Side-chain swaps in a minibinder against a Magnetococcus anti-sigma-factor antagonist

The starting design was an 88-residue minibinder that lay with its fifth helix against a largely helical face of the target, an anti-sigma-factor antagonist from Magnetococcus. All structures and binding effects described here were computed, and none was measured.

Target sequence: MFELHVEGSSARLQLTGDLTIQQAAELKESCVQAVQSGDSLVLNLSGVTRIDLAGLQILCAMHRALVDEGKSLTLQGEIPKPFKETVHIAGFQGCLSADQTRLWK

Starting binder sequence: QNYSFGYFPSAIRKLALDATDEEKEKATNVMANVKSLKDIKKAARELLKIFKNYPKLVKLLRKILKAKSLREVFKLLDKQIDKWFRSQ

Modelled complex:
Amino acid sequence: MFELHVEGSSARLQLTGDLTIQQAAELKESCVQAVQSGDSLVLNLSGVTRIDLAGLQILCAMHRALVDEGKSLTLQGEIPKPFKETVHIAGFQGCLSADQTRLWK
Amino acid sequence: QNYSFGYFPSAIRKLALDATDEEKEKATNVMANVKSLKDIKKAARELLKIFKNYPKLVKLLRKILKAKSLREVFKLLDKQIDKWFRSQ
């Protein structure tokens, strides 16, 4: 379940459940809408139960698109353990913005 | 160590629109338990047989077969995902 809430110039995207290839189209649509909805985005991943490389790459594409438009991304809530493991395995620690801000730690 | 490799989201997006459920399932099975560059290349060769009539996917798969590292494969996939993400 992907919920986008817009309040003025800021947006909040809540992602819950699976972020795998099976959800790729729905996830992309929600992320594109989030990029277009304001100057700042708060992303909450605490409800994510599974993620694969496709889900991770879509989130990184959203981050790069936000940075390219001069917009900000802030992570809110705890990062699920499966998400951290997928980032490490993929060697994807450098999902960096142009100013070298990392999306994950 | 599951590289379930949704690393073809732009190409998979086109496959999801035109490919049968059986072709999608075969692709998922081919990509299960991919743990190394050798595994990725084996999967790419099998995907070429399944999807030979999809020229953009064939082009990507051939680039993957030429890759010299796992990181190079991920960069190719990131480029495709960026294009797909921005294509609306």

On binder helix 5, F85 sat in a mostly hydrophobic pocket formed by target K28, C31, V32, I58, A61 and M62. Beside it, binder W84 covered target A24, A25, K28 and I58, while binder I81 met target Q57 and I58. Salt bridges joined binder D78 and D82 to target R64, and binder R86 to target D68. The binder's Y3, S4 and Y7 rested on target I89, D52 and L53, respectively. This design was the first reference, meaning the best design so far, from which each variant was made and against which it was judged. All swaps were in the binder.

With R71->Y/F85->L, computed binding went down sharply. Binder R71 had only grazed target G91, whereas F85 had filled the pocket. The variant could not be placed reliably, so its contacts were unknown. A shorter, branched leucine may have fitted the pocket poorly, although the two swaps were not separated.

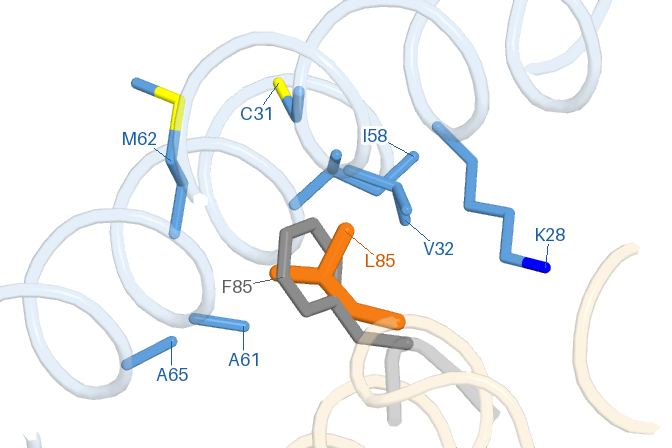
F85->L is shown with the old side chain in gray, the new one in orange and target residues, including C31, V32 and M62, in blue. The close-ups each come from a single predicted structure, whose polar contacts are dashed; the text counts only contacts that most of the models share.

Y3->Q/F5->K came out level with the reference in the prediction. Binder position 3 gave up target I89 for a glancing contact with target A25, and position 5 lost its faint contact with target L53. The binder shifted, and its S4 and D78 no longer rested on target D52 and F92. These contacts apparently mattered little in this arrangement, and the swaps were not kept.

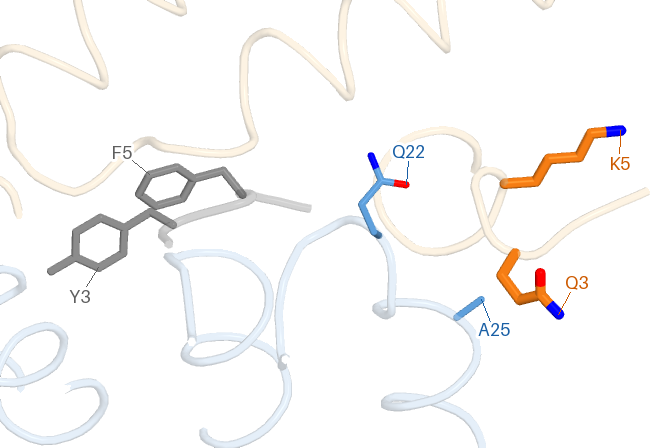
Y3->Q/F5->K is shown near target Q22 and A25, with the old binder laid onto the new pose.

R13->E/F85->S fell far behind in the prediction. Binder R13, in helix 1, had made no lasting contact with the target, and the variant found no dependable position. The likelier cause was the small, polar serine, which would leave the hydrophobic pocket mostly empty.

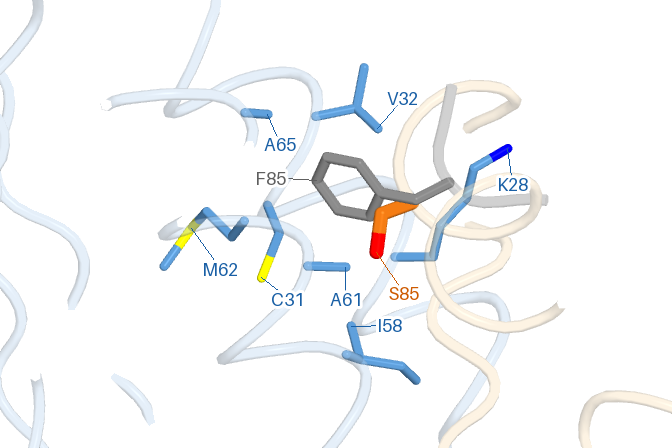
F85->S is shown among target C31, V32, A61 and M62, with the variant laid onto the earlier design's pose.

Computed binding went up with G6->A/D78->E. In binder helix 1, A6 settled against target I21, which the glycine had only brushed. Binder E78 kept the salt bridge to target R64 and also lay along that residue, in place of the aspartate's contact with target F92. The binder moved, giving up the packing of its S4, W84 and F85 against target D52, A24 and I58, respectively. Alanine's added methyl group and preference for helices may have helped, as may glutamate's longer reach. This variant became the reference.

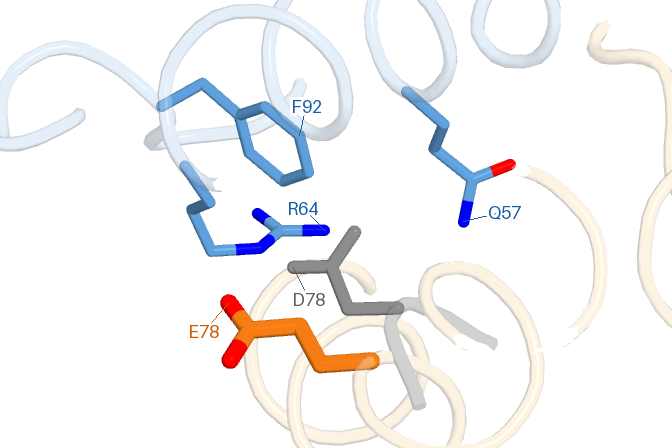
D78->E is shown with target Q57, R64 and F92.

F85->H/R86->I sent computed binding steeply down. In the new reference, binder F85 was surrounded by target K28, C31, V32, V35, A61, M62 and A65, and binder R86 paired with target D68. No trustworthy arrangement emerged for the variant. Histidine is more polar than phenylalanine and isoleucine cannot form a salt bridge, so either swap could have contributed.

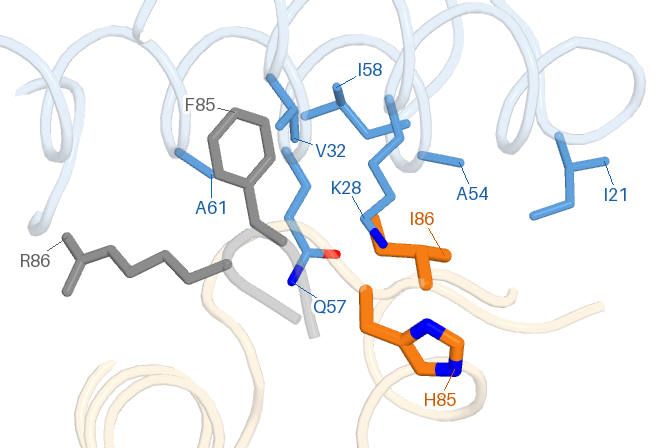
F85->H/R86->I is shown with target residues including K28, V32, I58 and A61.

The I81->H/Q88->R variant came out far behind in the prediction. Binder I81 had leaned on target Q57, while the terminal Q88 had only skimmed target V32 and Q36. The variant's placement was too uncertain to read contacts from. A polar ring may have been hard to accommodate at position 81, within the binding face of the helix, but that swap was not tested alone.

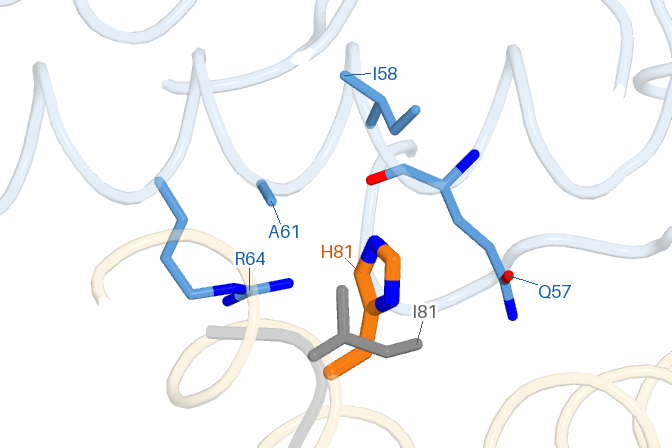
I81->H is shown with target Q57, I58, A61 and R64.

For F85->R alone, computed binding dropped by a wide margin. The phenylalanine's seat in the target pocket gave way to a complex with no well-defined geometry. Here the loss could be assigned to position 85, probably because burying a charged group among valine, alanine and methionine side chains is costly.

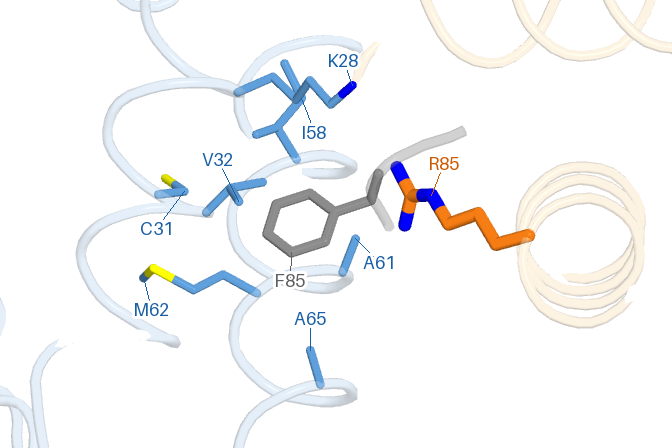
F85->R is shown among target V32, A61, M62 and A65, with the variant laid onto the earlier design's pose.

Y7->L/S10->A came out far ahead in the prediction. Binder Y7 had lain against target A54 and Q57 and hydrogen-bonded to the target backbone at A54 and I58, while binder S10 had no persistent partner. After the swaps the binder repositioned. Its L7 nestled against target L53, Q57 and F92, with a backbone hydrogen bond to Q57, and its A10 met target L53 and A54.

More of helix 1 engaged as well: binder A11 made a backbone hydrogen bond to target Q57, and binder R13 and K14 reached target I21 and A54, respectively. In exchange, binder F74 left target L53 and F92, and binder R86 lost its salt bridge. Together, the compact nonpolar side chains seem to have let helix 1 lie closer along this hydrophobic patch. Both were carried forward in the new reference.

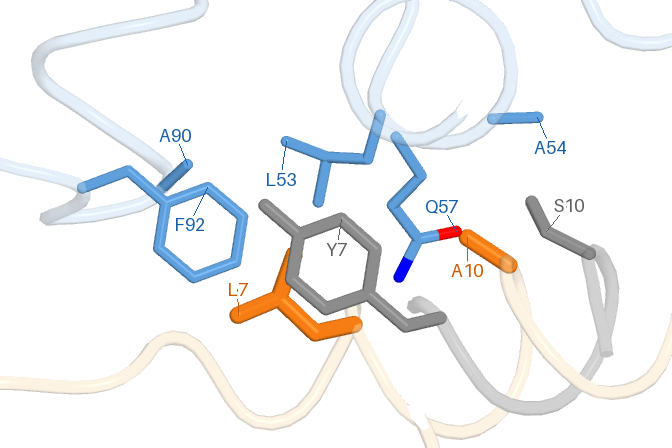
Y7->L/S10->A is shown with target L53, A54, Q57 and F92, with the old binder laid onto the new pose.

With Y3->Q/F85->W, computed binding fell heavily. Binder Y3 had by now been resting on target F92, and binder F85 remained in its pocket. The variant had no reliable placement. Tryptophan may have been too bulky for the pocket, but Y3->Q could not be excluded, since it had been tolerated only in a different arrangement.

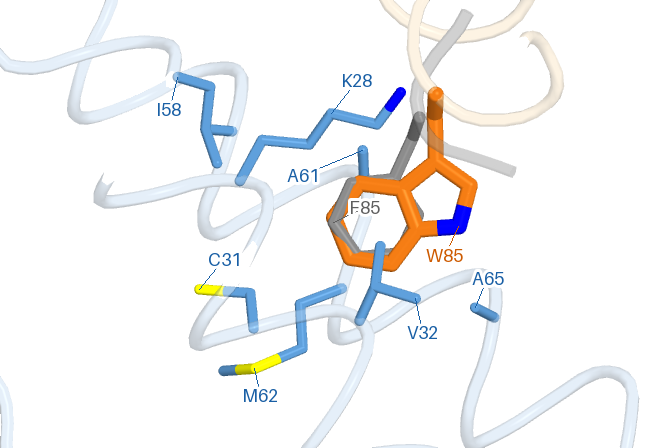
F85->W is shown with target residues including C31, V32, M62 and A65.

The prediction put Y3->P/F85->L far behind the reference. The same two aromatic side chains were replaced, and no credible complex showed what took over their contacts. Leucine at position 85 had now accompanied a large loss with two different partner swaps, which suggested, without proving, that hydrophobicity alone was not enough there.

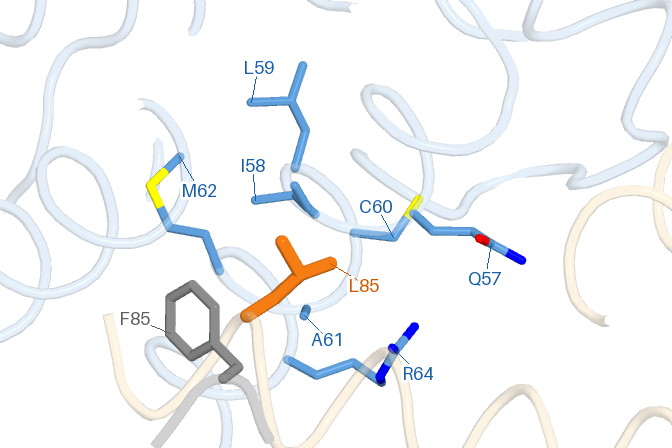
F85->L is shown near target I58, A61 and M62, with the variant laid onto the earlier design's pose.

A6->V/A10->G lowered computed binding. Binder position 6 merely traded a light contact with target L53 for one with target I21, but G10 lost the alanine's hold on target L53 and A54. The binder shifted, and its L7 came away from target L53 and F92 and lost its hydrogen bond to target Q57. Renewed contacts from binder F74 and R86 did not make up the difference. Glycine may have removed a useful methyl group and loosened the helix, though valine, also a poorer helix former than alanine, could have shared responsibility.

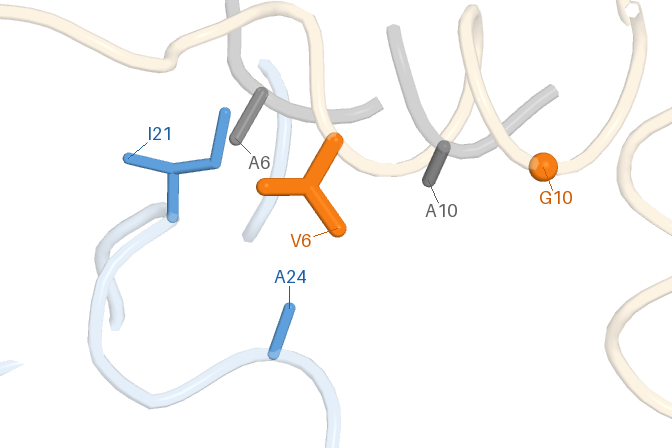
A6->V/A10->G is shown with target I21 and A24, with the old binder laid onto the new pose.

The single swap K14->I came out ahead in the prediction. Binder K14 had stretched across target A54, Q57 and I58 and hydrogen-bonded to Q57. Isoleucine kept the contacts with target A54 and I58, while the hydrogen bonds from binder positions 14 and 11 disappeared. Elsewhere, binder L17 closed onto target I21 and A24, and binder R86 regained its salt bridge to target D68. A fully nonpolar side chain probably suited this patch better than a charged one, even at the cost of hydrogen bonds. The variant became the reference.

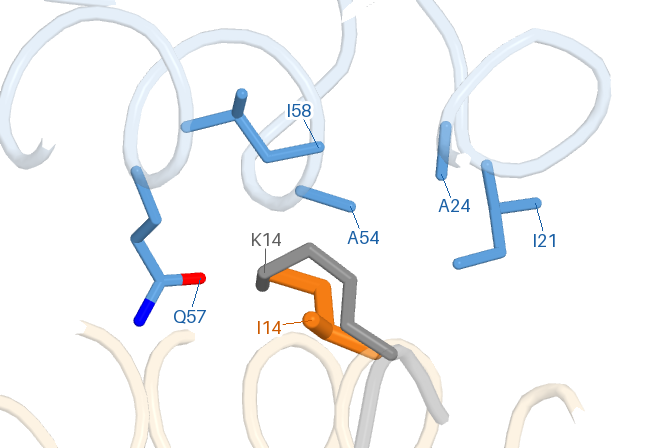
K14->I is shown with target I21, A24, A54, Q57 and I58.

F85->M left computed binding essentially unchanged. Methionine retained target C31, V32, A61 and M62, added I58 and gave up V35 and A65, and binder R86 also eased away from target A65. Being long, flexible and nonpolar, methionine presumably adapted to the pocket in a way that branched leucine or bulky tryptophan could not. The reference kept F85.

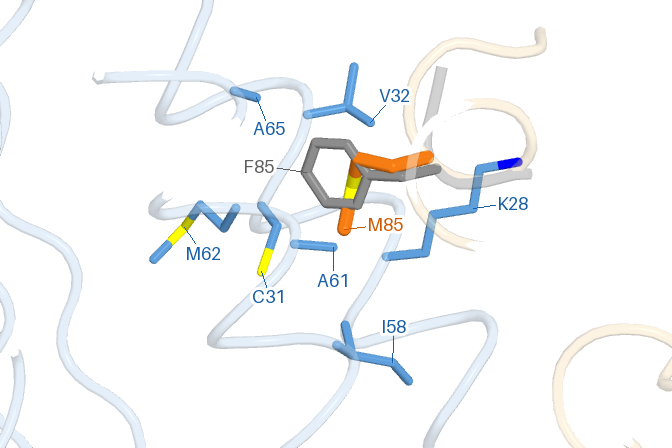
F85->M is shown among target C31, V32, I58, A61 and M62.

L7->T/R86->L finished about even with the reference in the prediction. Binder T7 only grazed target L53, Q57 and F92, and binder L86 lacked the salt bridge to target D68 and scarcely reached target A65. Binder L17 and I81 also lost their packing against target I21 and Q57. The contacts did not explain why these losses cost so little. Neither swap was kept.

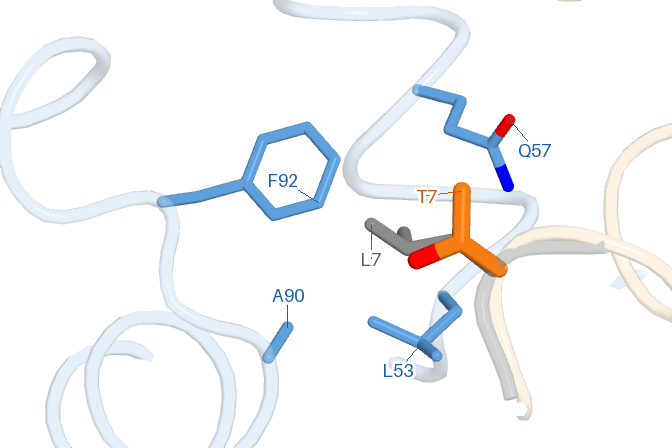
L7->T is shown with target L53, Q57, A90 and F92.

Computed binding held steady with N2->D. Both side chains, in the binder's opening loop, made only marginal contact with target A90 and G91. The added charge apparently had little to interact with, and the reference stood.

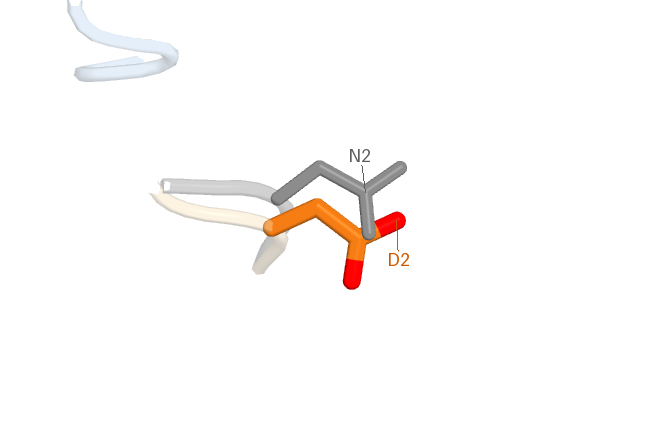
N2->D is shown with no target residue close enough to be drawn.

L17->Q/E78->N made no clear difference to computed binding. Binder Q17 exchanged the leucine's packing against target I21 and A24 for light contact with target A24 and A25. Binder N78 still lay along target R64, without the salt bridge, and binder A11 recovered its backbone hydrogen bond to target Q57. That bond, or binder D82's pairing with target R64, may have cushioned the losses. The swaps were not carried forward.

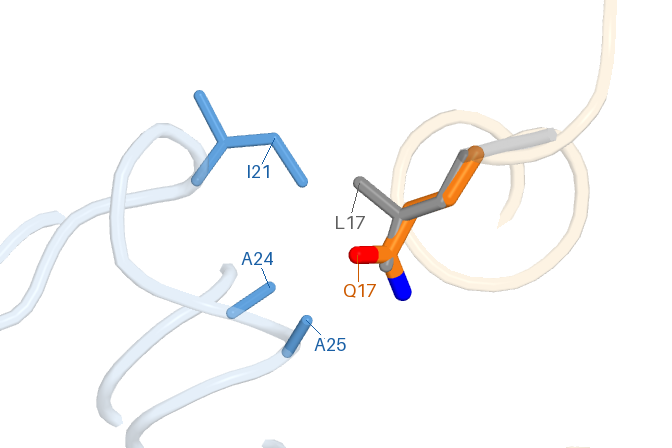
L17->Q is shown with target I21, A24 and A25.

The best design overall carried G6->A/Y7->L/S10->A/K14->I/D78->E. It came out far ahead of the start in the prediction, with a confidently modelled interface.

Final binder sequence: QNYSFALFPAAIRILALDATDEEKEKATNVMANVKSLKDIKKAARELLKIFKNYPKLVKLLRKILKAKSLREVFKLLEKQIDKWFRSQ

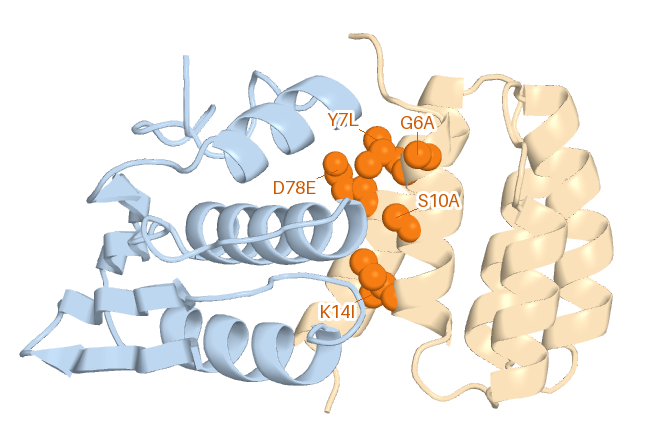
The whole final complex is shown with the target in pale blue, the binder in pale orange and the side chains that differ from the start as orange spheres.

Against this target, the predictions favored a binder that presented two helices with largely nonpolar faces. On helix 5, position 85 called for phenylalanine or methionine in the pocket around target C31, V32, A61 and M62, flanked by binder I81 and by W84, which was never varied. On helix 1, the preferred set was L7 with A10 over target L53, A54, Q57 and F92, and I14 against target A54 and I58. Binder E78 and D82 complemented target R64, and binder R86 complemented target D68, although variants lacking the charge at 78 or 86, along with the leucine at 17 or 7, held level. The predictions argued most directly against arginine at 85. On the less certain evidence of paired swaps, they also disfavored serine, histidine, leucine or tryptophan there, histidine at 81, and glycine at 10 together with valine at 6.